Engineer: The target is a helix-turn-helix transcriptional regulator from Alphaproteobacteria: MTGDPEYIPEGRRERDSTVGQRLRELRKERGLSIAVLAKASGVPGSTISKIENGQLNPSLVHAINLASALDANLGFLVRPQDAHADFVVHRKVLRDAIRYPELALELQDLSCDSSRGILEARIGRIGPGAHSGKEGMRHKGEELCHVLEGRLRYELQDETIVLEKGGTLHFKCDRPHRWVNEAEGETTVLWVFSDGLSF

The starting binder is a nanobody, numbered sequentially along its chain: QVQLVESGGGSVQAGGSLRLSCAASGYTFRRYLMAWFRQAPGKGDERVAVIRISTGITNYADSVKGRFTISQDNAKNTVYLQMNSLKPEDTALYYCASKENTPHIPSPINWGQGTQVTVSS

Predicted complex (target, then binder):
């Protein structure tokens, strides 16, 4: 036996912050010491310290008073735990496709929109002669394209890559990219992508 | 053609609140990335808040973090910007923008015309 087990608090799932971490971040952004925040909020400094260190969940009254003193939205400070399941199952194709007639393209969603995951996946059905346009596209994130049927040409900045059935291309999307269906008929692909919030 | 219609602007004293609305047309709303921008006099555009409609994931400018909340009502194809604890420096023309979050096709940005928010001392 090489040491005692350590208790891991239940319910922490976010990679970015807890209530206590958000409280500390806001307090420091406003340039407040714990003592000053305690005075402004009416919440004892020891209570603030315990909340920040993850040793105490704030009561609703404390959260309201802290948010008010920090000039912050209560919902930003005290987020409900996400209620989404760890996994989602779709045993049948239940999602309608969206058609883009001008591009001769149909995109069918495979991923669950409410999962709050970082990946999205779609089946693309690309008509004969279809292409994404003359200009290369670019954005944050990564894409993977796997050809299920047909033949798809990618222009990836200065590279030309042809994918046939079973072919896979994985790339960072900040590289300019466009595609062209080179099959006589429809090309079918699996697209998987991640995307940051990008404007 | 996607159209964006903002509403909810107006005048308020410092410390007050306003809620802006942006209604979007089109059947692809659930694939939109929606944003609020603002332009204060003599300043460039600032991206204030962004929401991915499909997931509800949000991001905020540091200047409004904790005070502003972007949210969505998918039944109405609408996003909101709840602005609390308003300050005089929040005075600006606020406008929404959208793009289809579909990386496999060109996704042009659609711009609203804007709604004025004025915060007095």

Analyst: All structures and outcomes here are computed predictions, plausible but unconfirmed by measurement.

Engineer: Is the A97→S, T102→W mutant an improvement over the starting binder?

Analyst: No, it's predicted to be a big step backward. In the starting CDR3, A97 rests against target F199 and T102 hydrogen-bonds to target R122. The mutant has no reliable pose, so added polarity and tryptophan's bulk are only suspects.

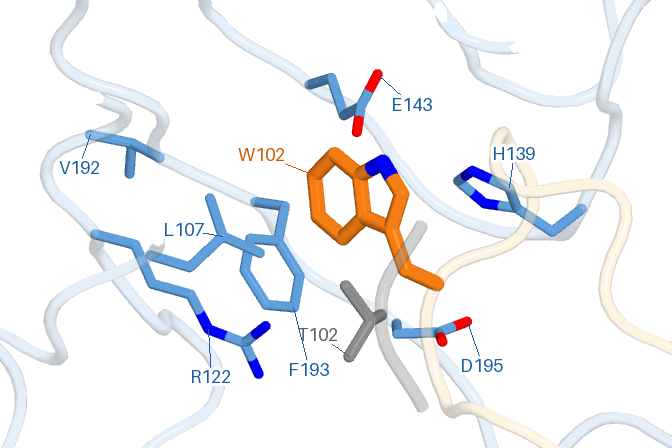
T102→W overlaid on the earlier pose near target L107 and R122, with the old side chain gray, the new orange and the target blue. Only one of the repeated predictions is pictured each time, with dashes for its possible hydrogen bonds; the description keeps to bonds found in a majority of the models.

Engineer: Does E100→K with H104→Y weaken binding?

Analyst: Yes, predicted binding falls sharply. Binder E100 hydrogen-bonds to target Y100, while binder H104 nestles against target L107, W191 and F193. The new contacts are uncertain, but reversing a charge or enlarging that ring could disturb CDR3's fit.

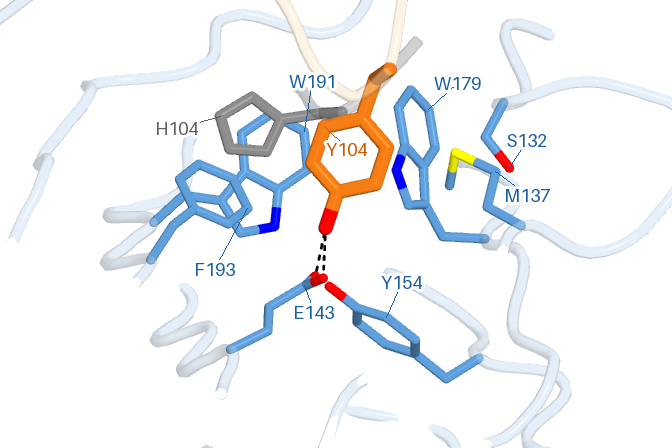
H104→Y among target W179, W191 and F193.

Engineer: Does R52→Y with I57→Y make it bind better?

Analyst: No, it's expected to bind worse. In CDR2, R52 forms a salt bridge with target E120, and I57 grazes target G117 and L197. The mutant can't be placed confidently, though neutral tyrosine cannot replace that charge pair.

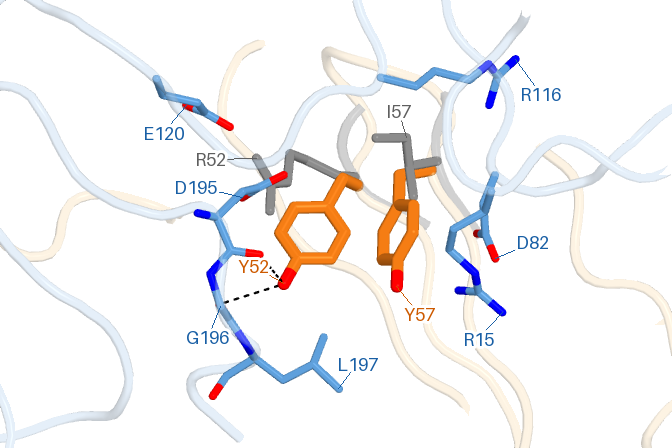
R52→Y and I57→Y with target E120, D195 and L197.

Engineer: True or false: the L33→M, I109→Y mutant binds about as well as the incumbent, our best design so far.

Analyst: False; its modelled binding is far worse. Both original side chains pack against F199, the target's terminal residue. Reshaping them may spoil the hydrophobic pocket around that ring, but no dependable pose shows it.

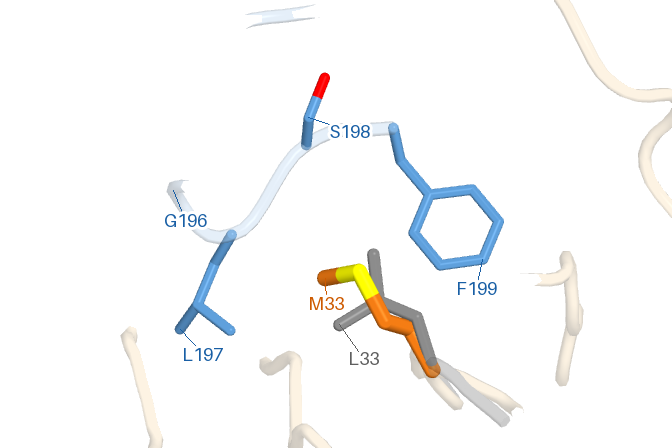
L33→M overlaid on the earlier pose beside target L197 and F199.

Engineer: Does N101→G with I105→L reduce affinity?

Analyst: Yes, it reduces predicted affinity. Binder N101's backbone hydrogen-bonds to target R122, and binder I105 leans on target Y100 and L103. With the new pose unresolved, either extra flexibility or altered branching could be responsible.

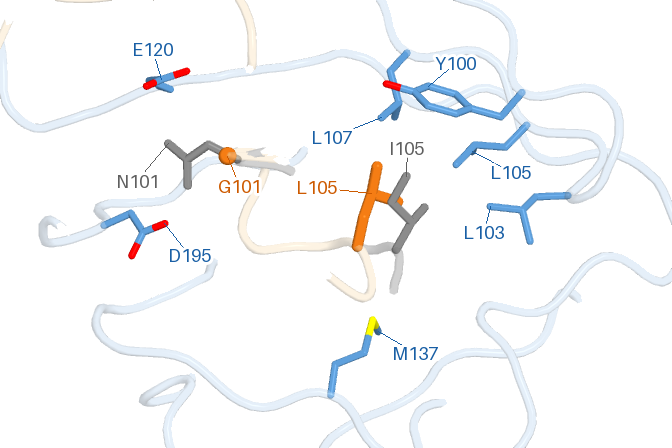
I105→L and N101→G overlaid on the earlier pose, with target Y100, L103 and E120.

Engineer: Is P103→S with I109→T an improvement?

Analyst: No, the prediction is a large setback. Binder P103 sits against target H139, E143 and F193, and binder I109 against target F199. Small polar replacements plausibly sacrifice packing, although their placement is uncertain.

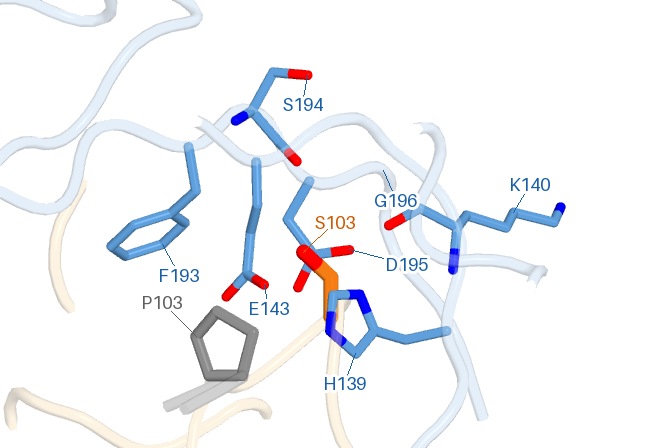
P103→S overlaid on the earlier pose near target H139, E143 and F193.

Engineer: Does M34→W with T102→L weaken binding?

Analyst: Yes, in the prediction it does. Binder M34 only brushes target F199, and leucine lacks the hydroxyl that binder T102 offers target R122. No trustworthy pose distinguishes crowding from a lost hydrogen bond.

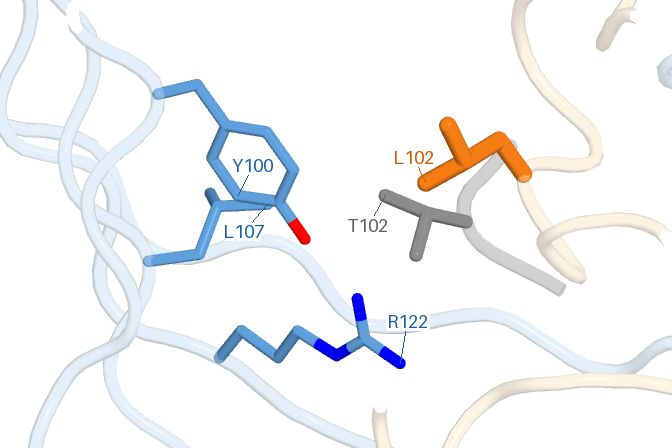
T102→L overlaid on the earlier pose near target Y100, L107 and R122.

Engineer: Quick question: does I57→R with N101→G make it bind better?

Analyst: Yes, predicted binding goes up, and this becomes the incumbent. Where isoleucine made little contact, binder R57 forms a salt bridge with target E120, hydrogen-bonds to the target's G117 backbone and packs against its L197. Binder G101 loses the backbone bond to target R122. Elsewhere, binder R31 gains a salt bridge to target E102, while binder R30 loses one to target D109. Arginine's reach and charge are a plausible explanation, though the mutations aren't separated.

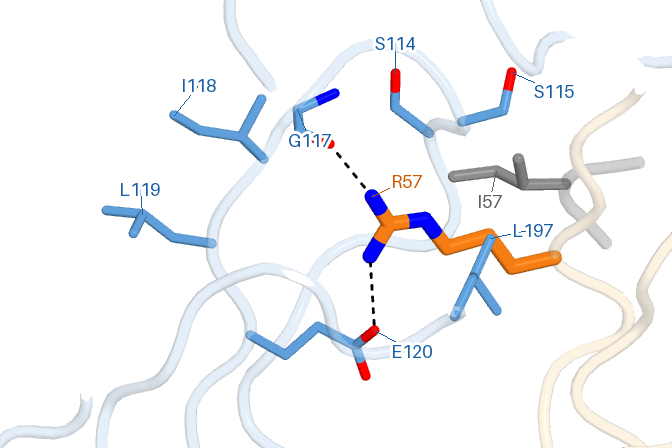
I57→R near target G117, E120 and L197.

Engineer: True or false: adding T55→S and T58→L leaves binding about equal.

Analyst: False; the mutant is predicted to bind better, so both mutations stay. Binder position 55 trades packing on target R95 for glancing contacts around target D109 and S114. Binder position 58 skims target L197 before and after. These contacts don't explain the gain.

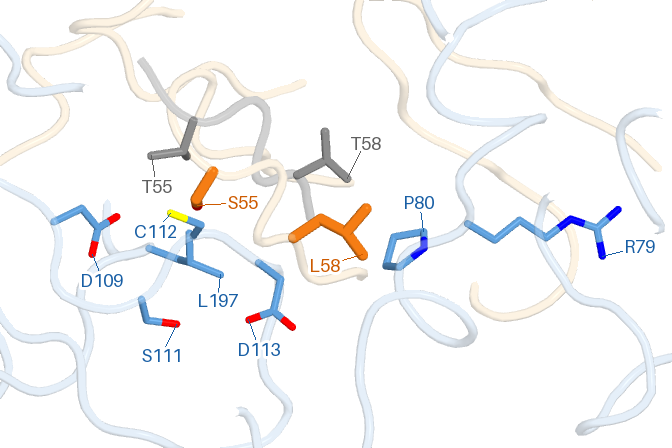
T55→S and T58→L with target D109, S111 and L197.

Engineer: Does L33→M with I105→V reduce affinity?

Analyst: No, computed affinity stays about level, and neither is kept. Binder M33 still meets target L197 and F199, and binder V105 still meets target Y100 and L103. These conservative swaps seem tolerated, which casts suspicion on I109→Y in the earlier pairing with L33→M.

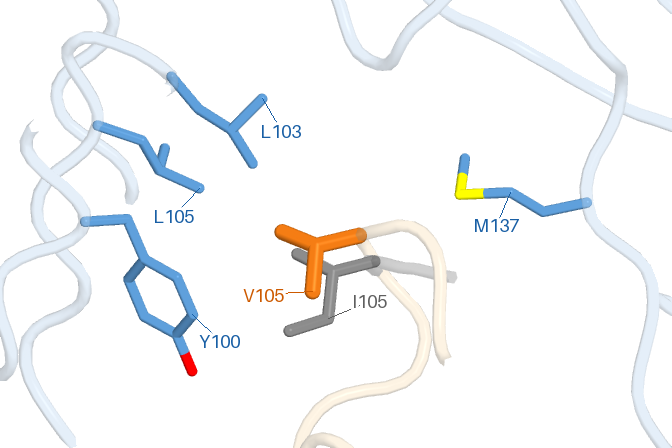
I105→V beside target Y100 and L103.

Engineer: Does R31→Y with K99→I improve on the incumbent?

Analyst: No, it's predicted to be much worse. Binder R31 lies against target I98 and Y100 and pairs with target E102. Binder K99 packs against target F199 and hydrogen-bonds to the target's S198 backbone. Removing these positive side chains probably costs their polar contacts, but the mutant's pose is unreliable.

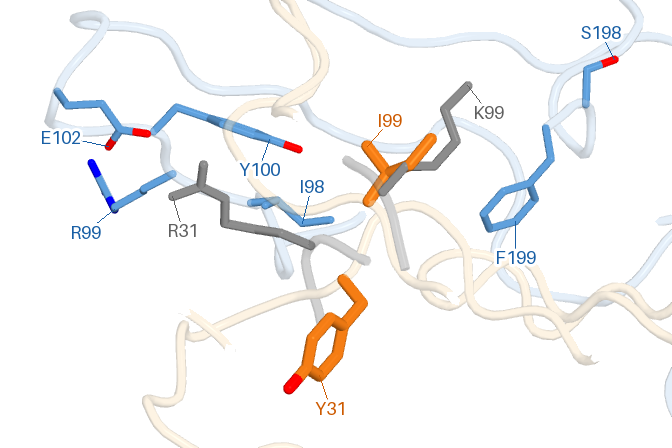
R31→Y and K99→I overlaid on the earlier pose, with target E102, S198 and F199.

Engineer: Does Y27→K with I105→V weaken binding?

Analyst: No, it strengthens predicted binding, and both carry forward. Binder Y27 grazes target P101 and E102, whereas K27 has no lasting contact. Binder V105 preserves the packing on target Y100 and L103, and binder E100 regains its hydrogen bond to target Y100. Valine's earlier neutral showing hints that lysine matters, but neither is isolated, and lysine's contacts offer no explanation.

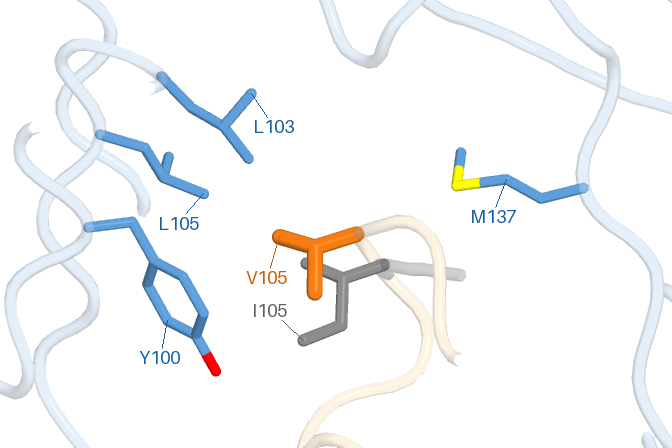
I105→V with target Y100, L103 and M137.

Engineer: Does S98→D with T102→V make it bind better?

Analyst: No, modelled binding is far worse. Binder position 98 remains at the fringe of target F199, while position 102 loosens its packing on target Y100 and L107. Binder R31 also loses its packing and salt bridge. The added charge or missing hydroxyl may unsettle neighbouring loops.

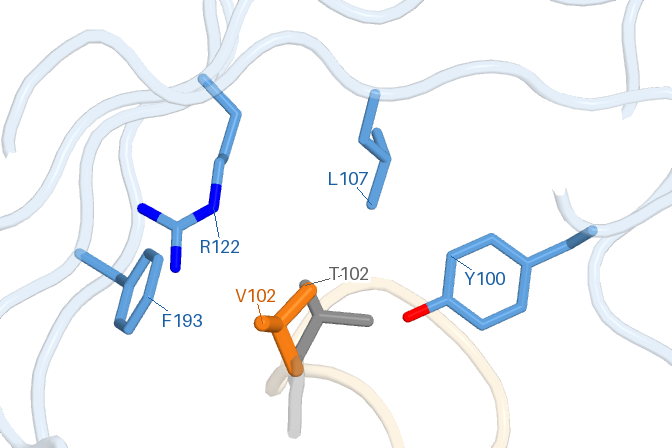
T102→V near target Y100, L107 and R122.

Engineer: True or false: the L33→Y, V105→F mutant and the incumbent bind about equally.

Analyst: False; the mutant is expected to bind much more weakly. Binder L33 fits against target L197 and F199, and binder V105 against target Y100 and L103. Aromatic rings may be too bulky here, though there's no firm pose to confirm it.

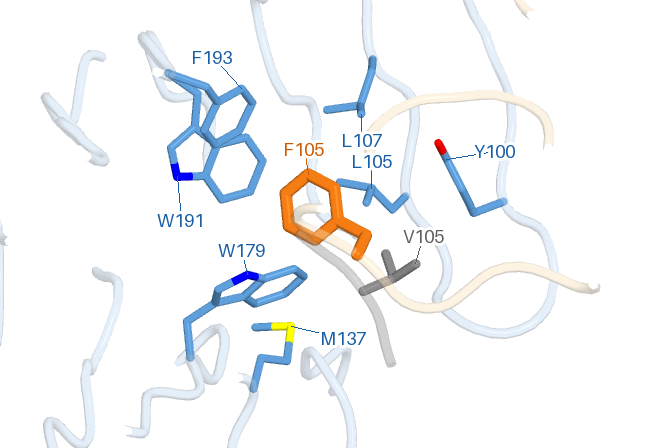
V105→F among target Y100, L105 and W179.

Engineer: Does R31→N with R57→S reduce affinity?

Analyst: Yes, predicted affinity drops. Binder N31 still touches target I98 and hydrogen-bonds to target Y100, but the salt bridge to target E102 disappears. Binder S57 gives up the bridge to target E120 and the bonds to the target's S114 and G117 backbones. Short neutral residues seem to serve these acidic sites less well.

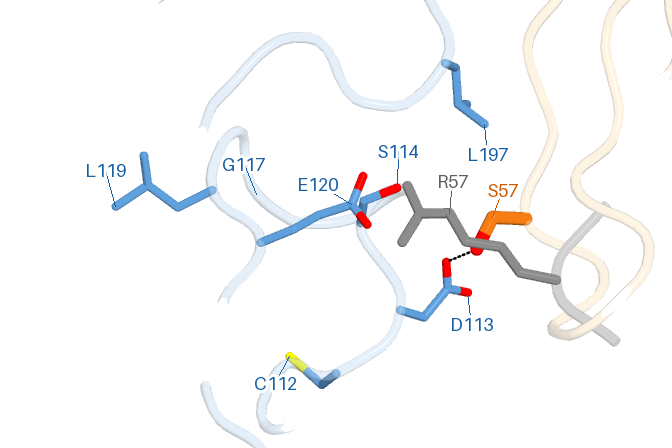
R57→S near target S114, G117 and E120.

Engineer: Is S54→G with I109→R an improvement?

Analyst: No, it's a large predicted step backward. Binder G54 loses serine's contact with target I98. Binder R109 still meets target F199, but the pose shifts, binder V50 leaves that ring, and binder R31 switches from target E102 to D109. A charge in the hydrophobic pocket or a looser CDR2 could be the cause.

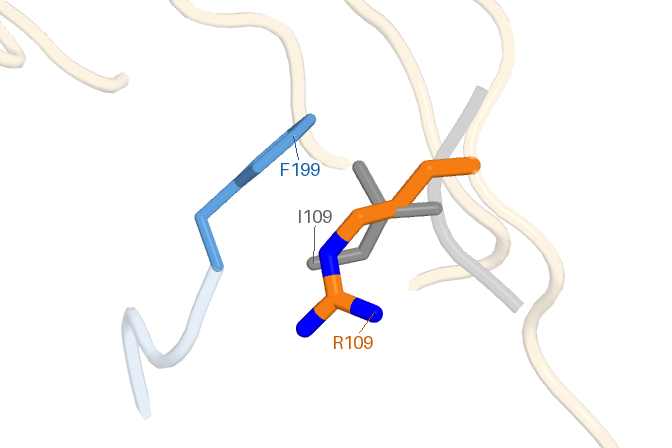
I109→R beside target F199.

Engineer: Does V50→L with G101→D weaken binding?

Analyst: Yes, computed binding weakens. Binder L50 keeps the contacts with target L197 and F199, and binder D101 only brushes target R122, forming no salt bridge. Meanwhile, binder R57 loses target E120 and binder S54 loses target I98, suggesting an indirect cost to CDR2.

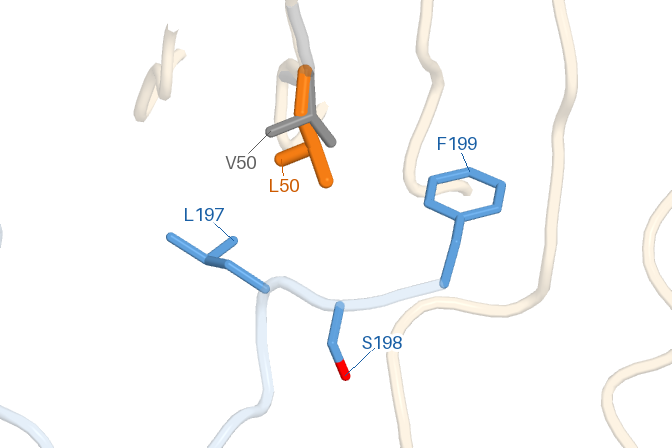
V50→L near target L197 and F199, with the old binder overlaid on the new pose.

Engineer: Does R52→D with E100→K make it bind better?

Analyst: No, it's predicted to bind far worse. Binder D52 gains a salt bridge to target R122 but puts a negative charge beside target E120, arginine's former partner. Binder K100 still packs against target Y100 without the hydrogen bond, and binder V105 loses that ring. The new charge pair apparently cannot offset these costs.

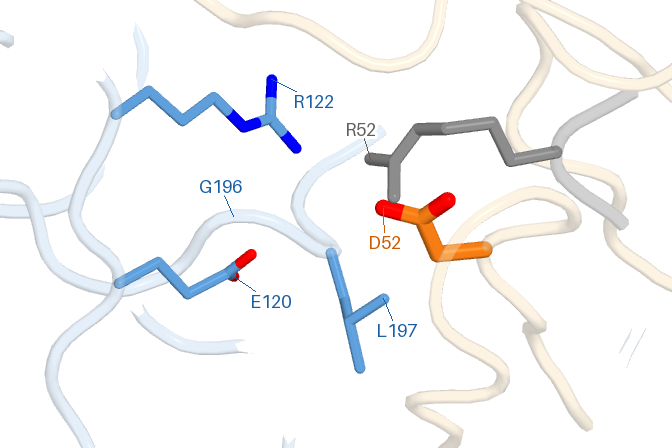
R52→D near target E120 and R122.

Engineer: Which design is best overall?

Analyst: The incumbent carrying Y27→K, T55→S, I57→R, T58→L, N101→G and I105→V. It has a confidently modelled interface and is predicted to bind far better than the start: QVQLVESGGGSVQAGGSLRLSCAASGKTFRRYLMAWFRQAPGKGDERVAVIRISSGRLNYADSVKGRFTISQDNAKNTVYLQMNSLKPEDTALYYCASKEGTPHVPSPINWGQGTQVTVSS

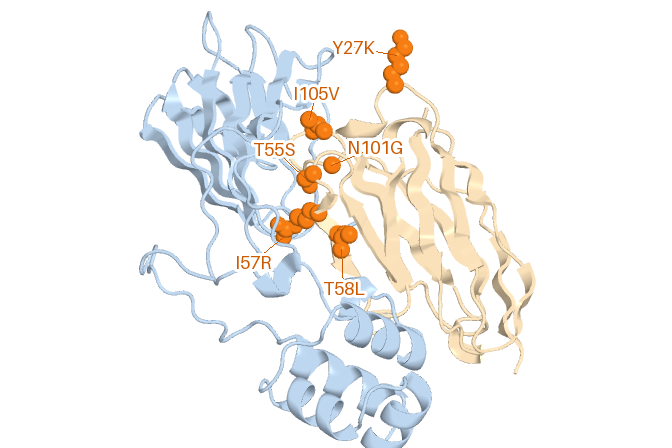
The final complex, with the target pale blue, the binder pale orange and the mutated side chains as orange spheres.

Engineer: What does this target want from a binder?

Analyst: The predictions favor a hydrophobic pocket for target F199, built from binder L33, A35, F37, V50, A97, I109 and the side chain of K99. They also favor long positive side chains facing acids: binder R52 and R57 at target E120, and binder R31 at target E102.

In CDR3, they favor E100 hydrogen-bonding to target Y100, with compact T102 and V105 packed against the same ring. Binder P103 and H104 cover the target's aromatic patch of H139, W191 and F193.

They disfavor removing those arginines, reversing charges at binder 52 and 100, putting aromatics at 33, 105 or 109, making 109 polar, and replacing T102 with hydrophobic residues. Because the mutations come in pairs, each single-position preference remains an inference.